A phenylalanine in a loop, with acidic residues close by on either side, is the landmark of this site on a DsrE/DsrF-like family protein from Pseudomonadota. The binder is a helical minibinder of 67 residues. All structures and binding effects described here are computed, not measured.

Target sequence: MKFRLGIAIVMMAMAVFSTSGPAGAGERYGQQKVVYHINGDGGPEGKLYKAALTNVQNHVNAVGRDNIEVKIVLHGDGLKLLMQAQDDVTLQSAVTSLKTQNVSFLVCNNTLTGRHIDFESELFEVFDDDIVPSGVAELSHLQQQGYTYIKP

Starting binder: SLEERLLAGLNRVWKLAKRKNGHKLAKPIFYKFIELMRKWPDLSDDEKDAILDELEAEIDEAEAAAA

In silico complex, binder last:
Amino acid sequence: MKFRLGIAIVMMAMAVFSTSGPAGAGERYGQQKVVYHINGDGGPEGKLYKAALTNVQNHVNAVGRDNIEVKIVLHGDGLKLLMQAQDDVTLQSAVTSLKTQNVSFLVCNNTLTGRHIDFESELFEVFDDDIVPSGVAELSHLQQQGYTYIKP
Amino acid sequence: SLEERLLAGLNRVWKLAKRKNGHKLAKPIFYKFIELMRKWPDLSDDEKDAILDELEAEIDEAEAAAA
């Protein structure tokens, strides 16, 4: 598995953007809480997952990481994002980098149990406190708490 | 380089998490790496070096415990 060069480049680029977020963007967008809903397959080479995570990164850059809370809810086929990240350095870099920018990845327990997925061995960088009882219930809960909803 | 040590440490933590009984040992060390990466642009090279020394020692201990 080759993490080394790709992760370093992406992490350094993300850190630079985070420190230079423009004041004008902060005024235009203000404070935001957002939930991203990922429940689909990522397509060839995880292309759709990579595009979705790029959308999240663009969102964080535009608002400023100190002005946004992002939660990404994964259920159904969406868990494949974190399965593929175990062997895809582009996905690995994006997932780890976003976590340093106030983005959290929430994993549906109903999908884990219904598909017999062991999160410890099959999902990249998932720990017990990342697991929520139900992905769709979490989407509803977060929206009731003022998170806006985006399907990337 | 310091960046190479950072990435190598993350890789060791992830590999530790995949070992039998390694997940619980890896979790606190992973969060320390996330914190380090958040602060990385604001740290001096001496501060980065000192923190990496400490984390690498924690990884060494956790890897031995998981063996």

That landmark is target Phe127, and binder His23, Lys27 and Phe30 meet it from helix 2. Further along that helix, Ile34, Met37 and Arg38 face a target helix bearing Thr96, Lys99 and Thr100. Each step makes one or more replacements in the template, meaning the best design so far.

## Step 1: N11M

Predicted engagement of the target by the N11M variant is essentially unchanged. Neither asparagine nor methionine holds a lasting contact from this position in helix 1, so the added hydrophobic surface probably goes unused. The starting design remains the template.

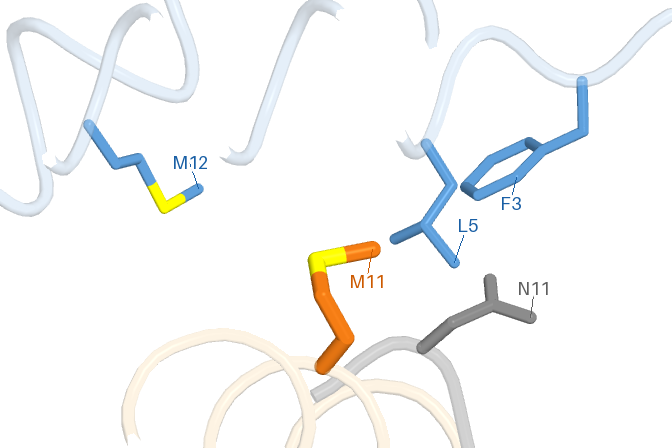
N11M is shown with the old side chain in gray, the new one in orange, and target Phe3, Leu5 and Met12 in blue. Each close-up shows one of several predicted models, with close polar atoms joined by dashes; the description keeps to bonds found in a majority of the models.

## Step 2: F30M

Following F30M, predicted binding is reduced. Binder Phe30 rests against target Glu125 and Phe127, whereas methionine reaches only Phe127. The binder also shifts, and its Lys18 loses hydrogen bonds to the backbone of target Glu120 and Ser121. A broad, rigid ring seems to span this loop better than a flexible chain, and Phe30 stays.

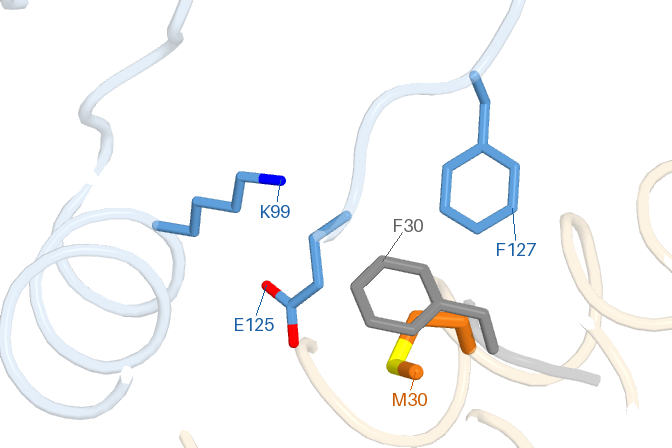
F30M is shown with target Lys99, Glu125 and Phe127.

## Step 3: R38N

For modelled binding, R38N is strongly detrimental. Binder Arg38 hydrogen-bonds to the backbone of target Lys99 and Thr100, while asparagine keeps only the Thr100 bond and the binder moves. The short amide probably lacks the reach to serve both partners, so arginine is retained.

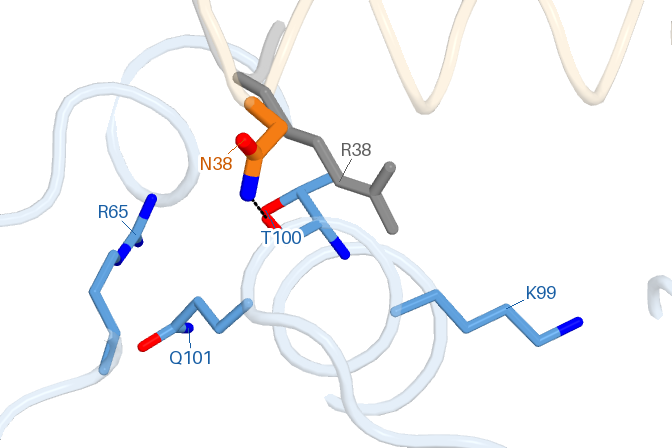
R38N appears beside target Arg65, Lys99, Thr100 and Gln101.

## Step 4: W14L

W14L is predicted to strengthen binding. In helix 1, tryptophan touches only target Phe124, but leucine lies against both Phe124 and Glu125. Binder Ala17 also gains contact with target Phe127, although binder Lys18 loses its bond to Ser121. The smaller side chain may let the helix settle closer to the loop. This variant becomes the template.

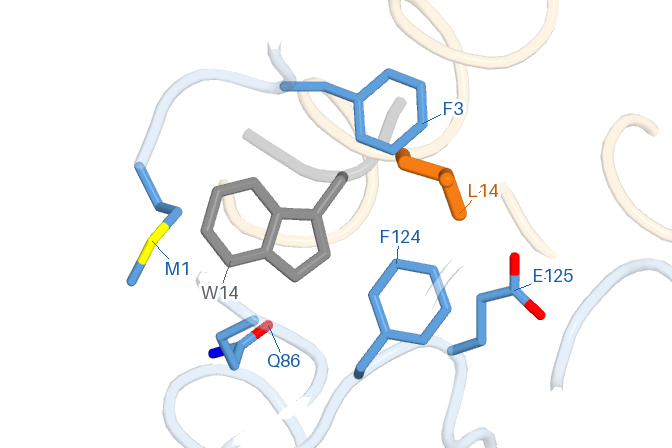
W14L is shown with target residues including Gln86, Phe124 and Glu125.

## Step 5: H23I+F30I+M37W

Computed engagement by the H23I+F30I+M37W variant wanes sharply, and no reliable bound arrangement emerges. In the template, binder His23 touches target Glu120 and Phe127, binder Phe30 covers Glu125 and Phe127, and binder Met37 lies on Thr96 and Thr100. Removing two rings and adding a bulky one may spoil the fit of helix 2, but the effects cannot be separated. None is kept.

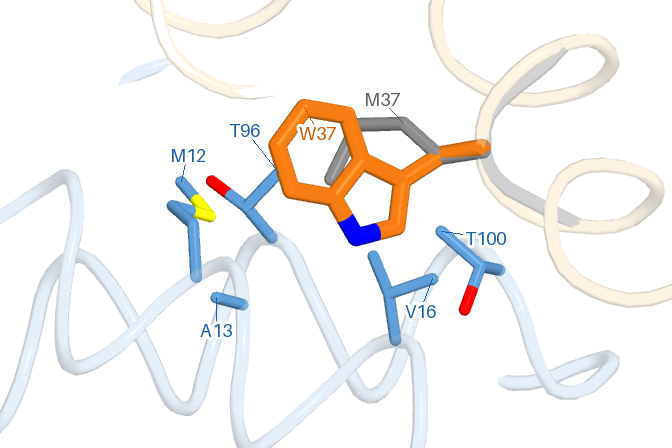
M37W, with the variant laid onto the template's pose, is shown near target residues including Thr96 and Thr100.

## Step 6: H23N

Following H23N, predicted binding is greatly enhanced. Asparagine preserves the contacts with target Glu120 and Phe127 and hydrogen-bonds to the backbone of Val126, a bond that histidine makes in the starting design but not after W14L. The compact amide may be better placed for it. Binder Lys24 also gains a salt bridge to target Asp128, while binder Lys18 loses its bond to Glu120. Asn23 joins Leu14 in the template.

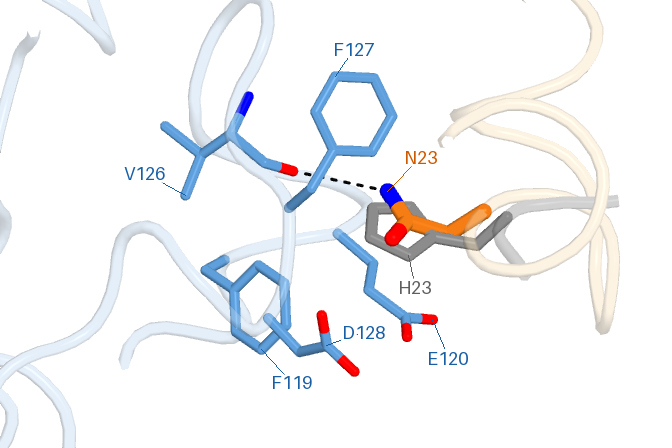
H23N appears with target Phe119, Glu120, Val126, Phe127 and Asp128.

## Step 7: N11V+A17F+N23A

For predicted binding, N11V+A17F+N23A is severely detrimental, leaving the binder's placement uncertain. Binder Asn11 only grazes the target, but the other two positions both meet target Phe127. Alanine at 23 has no side chain able to hydrogen-bond to target Val126, and phenylalanine at 17 may crowd the loop. Either could contribute, and the template stands.

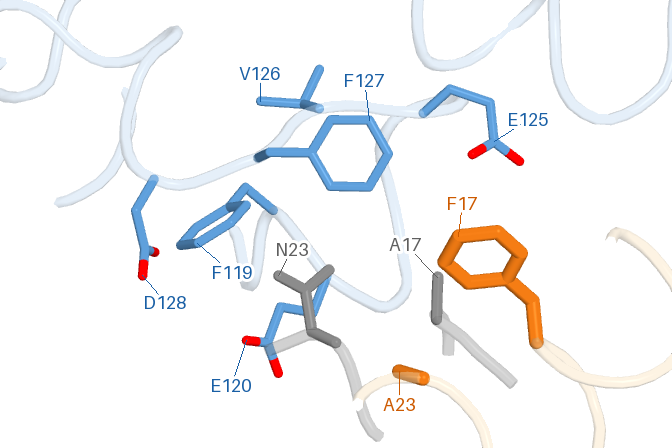
N23A and A17F are shown with target residues including Glu120, Val126 and Phe127.

## Step 8: L7E

L7E leaves modelled binding about where it was. Leucine in helix 1 touches target Gly6 and Ile9, and glutamate instead touches target Ile7 and Ala8. Tolerance of a charge here suggests that contact with the target's hydrophobic N-terminal stretch contributes little. The binder keeps Leu7.

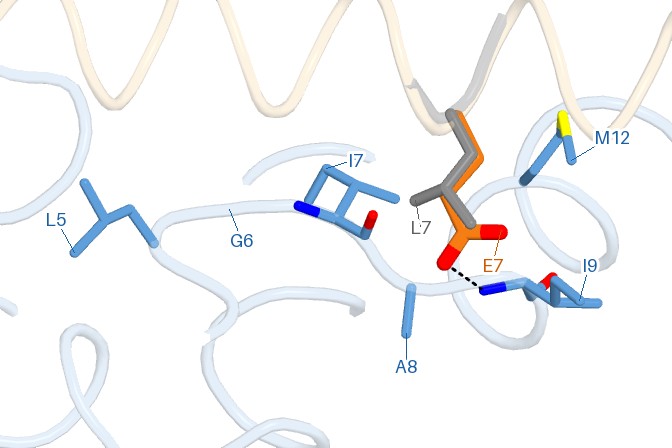
L7E appears beside target Leu5 through Ile9 and Met12.

## Step 9: L10V+K27R+Y31M

Predicted engagement by the L10V+K27R+Y31M variant falls steeply. Valine loses leucine's contact with target Ile9, and methionine gives up tyrosine's faint contacts with target Phe127, Asp129 and Asp130. Arginine at 27 forms its salt bridge with target Asp129 instead of Asp128, and binder Lys24 loses Asp128 too. Leaving that carboxylate without either partner may be costly, though no replacement is tested alone. All are dropped.

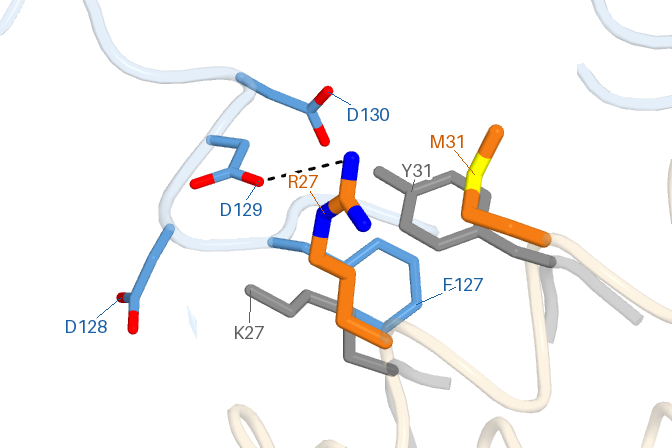
K27R and Y31M are shown with target Phe127, Asp128, Asp129 and Asp130.

## Step 10: L14R+R19M+E61A

Following L14R+R19M+E61A, computed binding is enhanced, and the binder shifts position. Its Arg14 keeps leucine's contact with target Phe124, forms a salt bridge with Glu125 and hydrogen-bonds to Thr96. Arginine suits such a mixed patch, with a hydrocarbon stem for packing and a charged tip for polar partners.

Binder positions 19, in a loop, and 61, in helix 3, have no lasting target contact before or after. The contacts therefore point toward Arg14, but the gain belongs to the set, and all three enter the template.

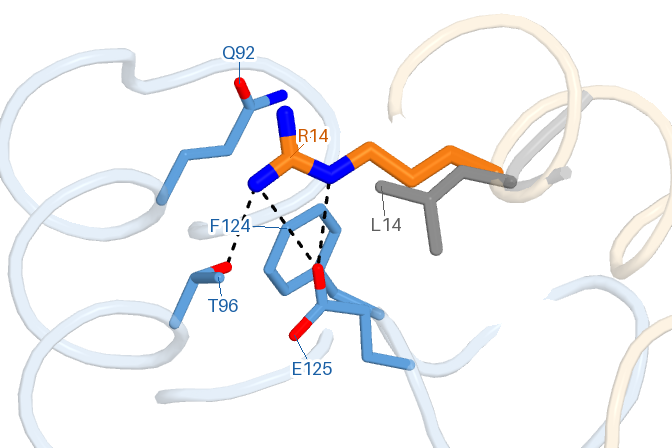
L14R appears with target Gln92, Thr96, Phe124 and Glu125.

## Step 11: R14E+K24I+F30V

For modelled binding, R14E+K24I+F30V is highly detrimental and yields no dependable complex. Binder Arg14 and Lys24 pair with target Glu125 and Asp128, so the replacements reverse one useful charge and erase another. Valine is also much smaller than the ring that spans target Lys99, Glu125 and Phe127. Repulsion and lost packing are both plausible causes, and the template is unchanged.

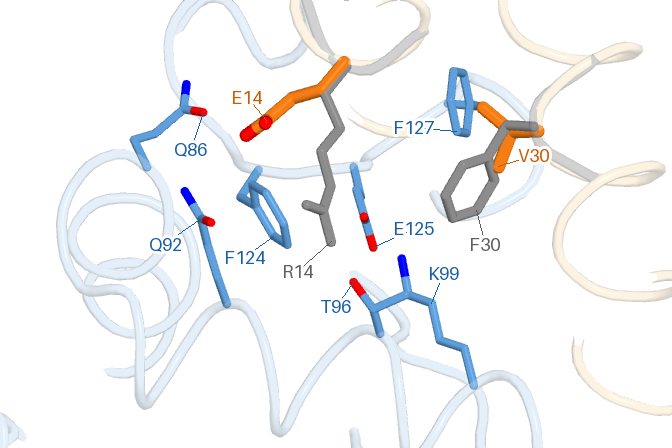
R14E and F30V, laid onto the template's pose, are shown with target residues including Lys99, Glu125 and Phe127.

## Step 12: A17V

A17V weakens predicted binding. Both alanine and valine touch target Phe127 from helix 1, so the contacts do not explain the difference. Valine's branched side chain may fit less comfortably, or its lower preference for helices may matter. The binder keeps Ala17.

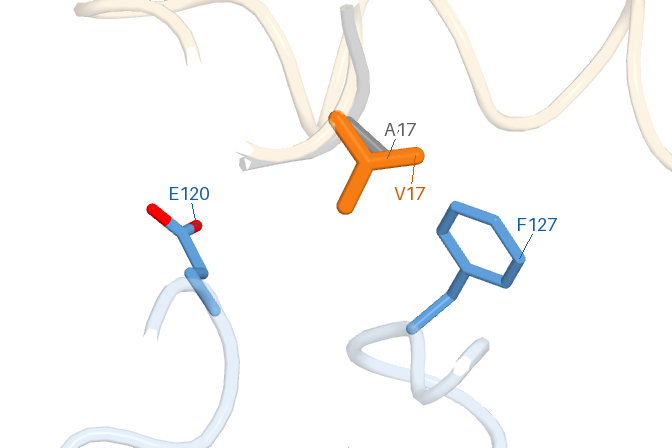
A17V is shown near target Glu120 and Phe127, with the old binder laid onto the new pose.

## Step 13: K27I+Y31H+I34K

Modelled engagement by the K27I+Y31H+I34K variant drops greatly, and the binder cannot be placed with confidence. Isoleucine cannot reproduce the salt bridges from binder Lys27 to target Asp128 and Asp129, and histidine may not reach Asp129 as tyrosine does. Lysine at 34 would put a positive charge near target Lys99, where isoleucine had packed. Their shares of the loss are unknown, and none is adopted.

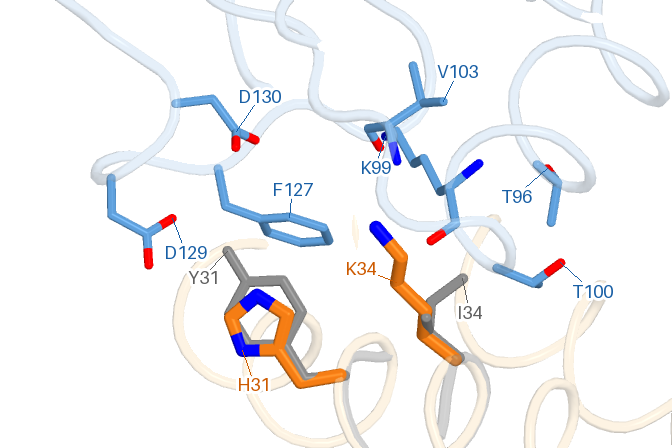
I34K and Y31H, laid onto the template's pose, appear with target residues including Lys99, Thr100, Phe127 and Asp129.

## Step 14: I34A

Following I34A, binding is expected to be reduced. Isoleucine contacts target Lys99 and Thr100, but alanine reaches only Thr100. Despite some new packing by helix 1, losses spread along helix 2: binder Lys27, Tyr31 and Arg38 lose polar links to target Asp128, Asp129 and Thr100, respectively. The bulk of Ile34 apparently helps seat the whole helix, and it stays.

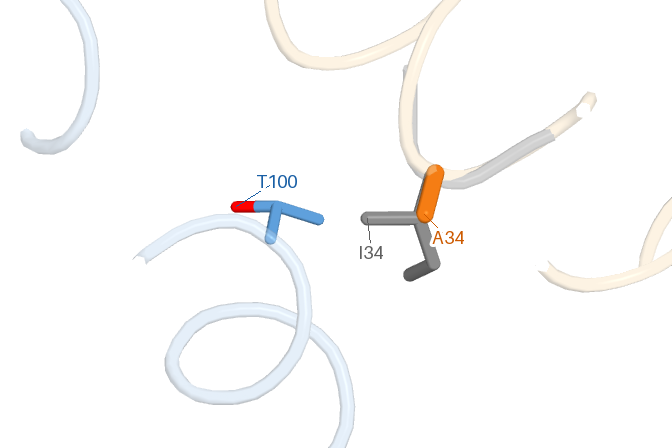
I34A is shown beside target Thr100, with the old binder laid onto the new pose.

## Step 15: N23A+Y31I+R38M

For computed binding, N23A+Y31I+R38M is very damaging, and no trustworthy arrangement is found. These binder side chains lose the ability to hydrogen-bond as before: position 23 to the backbone of target Val126, 31 to Asp129, and 38 to the backbone of Lys99 and Thr100. The result agrees with the sensitivity of positions 23 and 38 to single replacements, without showing which matters most. The template stands.

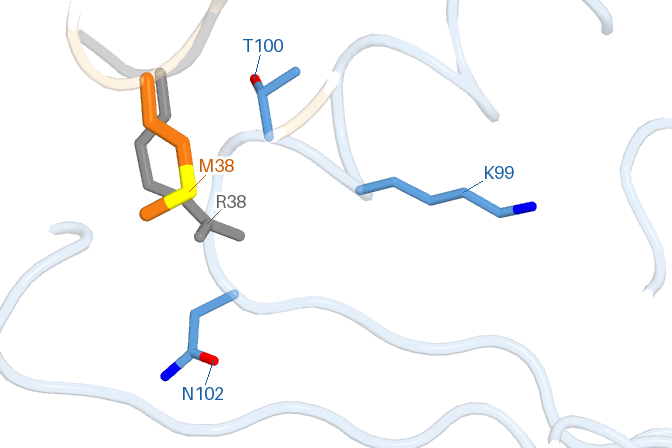
R38M, laid onto the template's pose, appears with target Lys99, Thr100 and Asn102.

## Step 16: R14P

R14P greatly weakens predicted binding and leaves no well-defined complex. Proline cannot supply arginine's hydrogen bond to target Thr96 or its salt bridge to Glu125. It also lacks a backbone amide hydrogen and may distort helix 1, so the damage could involve the fold as well. Arg14 is retained.

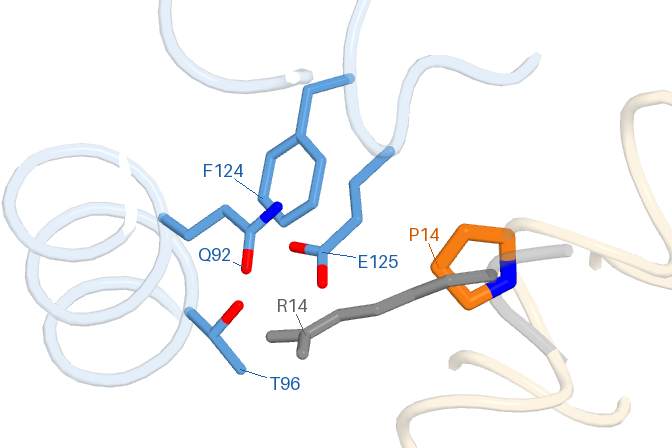
R14P, laid onto the template's pose, is shown with target Gln92, Thr96, Phe124 and Glu125.

## Step 17: R14W+F30I+I34T

Predicted engagement by the R14W+F30I+I34T variant declines sharply, with no reliable placement of the binder. Tryptophan forfeits the salt bridge to target Glu125, isoleucine removes the ring beside Phe127, and threonine offers less hydrophobic surface to Lys99 and Thr100. The starting design docks with Trp14, so that replacement alone is unlikely to explain everything. The set is discarded.

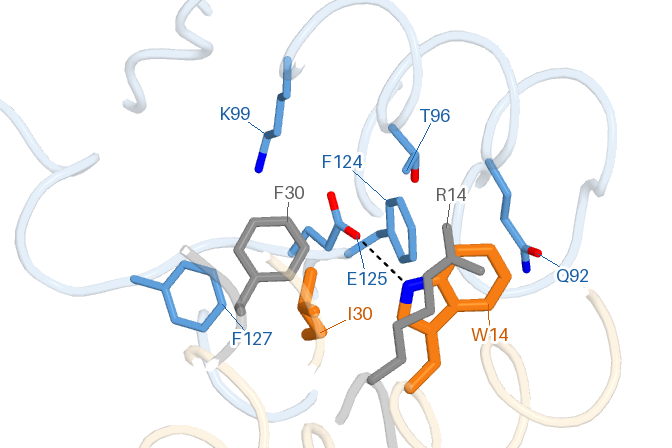
R14W and F30I appear with target residues including Thr96, Phe124, Glu125 and Phe127.

## The resulting design

The best design is the template from step 10, which is predicted to bind far better than the start and differs from it by W14R+R19M+H23N+E61A.

Final binder: SLEERLLAGLNRVRKLAKMKNGNKLAKPIFYKFIELMRKWPDLSDDEKDAILDELEAEIDAAEAAAA

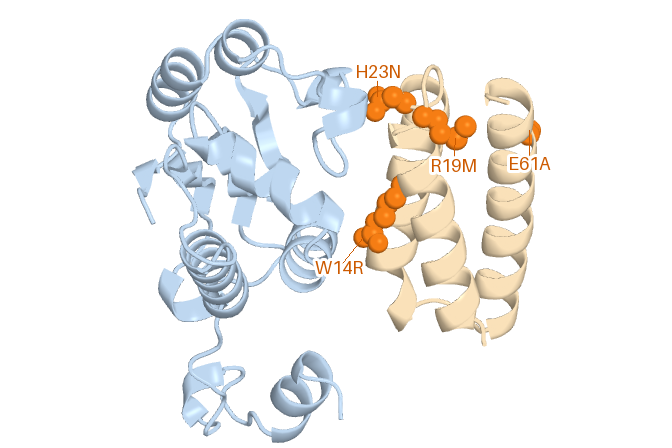
The whole complex shows the target in pale blue and the binder in pale orange, with side chains that differ from the start as orange spheres.

The predictions favor a binder that surrounds target Phe127 and answers the nearby acidic residues with positive charge. Around that ring, they prefer a small alanine at binder position 17, an aromatic side chain at 30, and an asparagine at 23 that bonds to the loop's backbone. Binder Arg14, Lys24 and Lys27 pair with target Glu125, Asp128 and Asp129, and binder Tyr31 adds a hydrogen bond to Asp129, although positions 24, 27 and 31 are tested only in combinations.

Against the target helix, the models favor sizeable hydrophobic residues, as in binder Ile34 and the less tested Met37, and a long hydrogen-bond donor at 38. They argue against shortening 34 or 38, removing the ring at 30, enlarging 17, putting proline at 14, or stripping positive charges and hydrogen-bonding groups from the face that meets the acidic loop.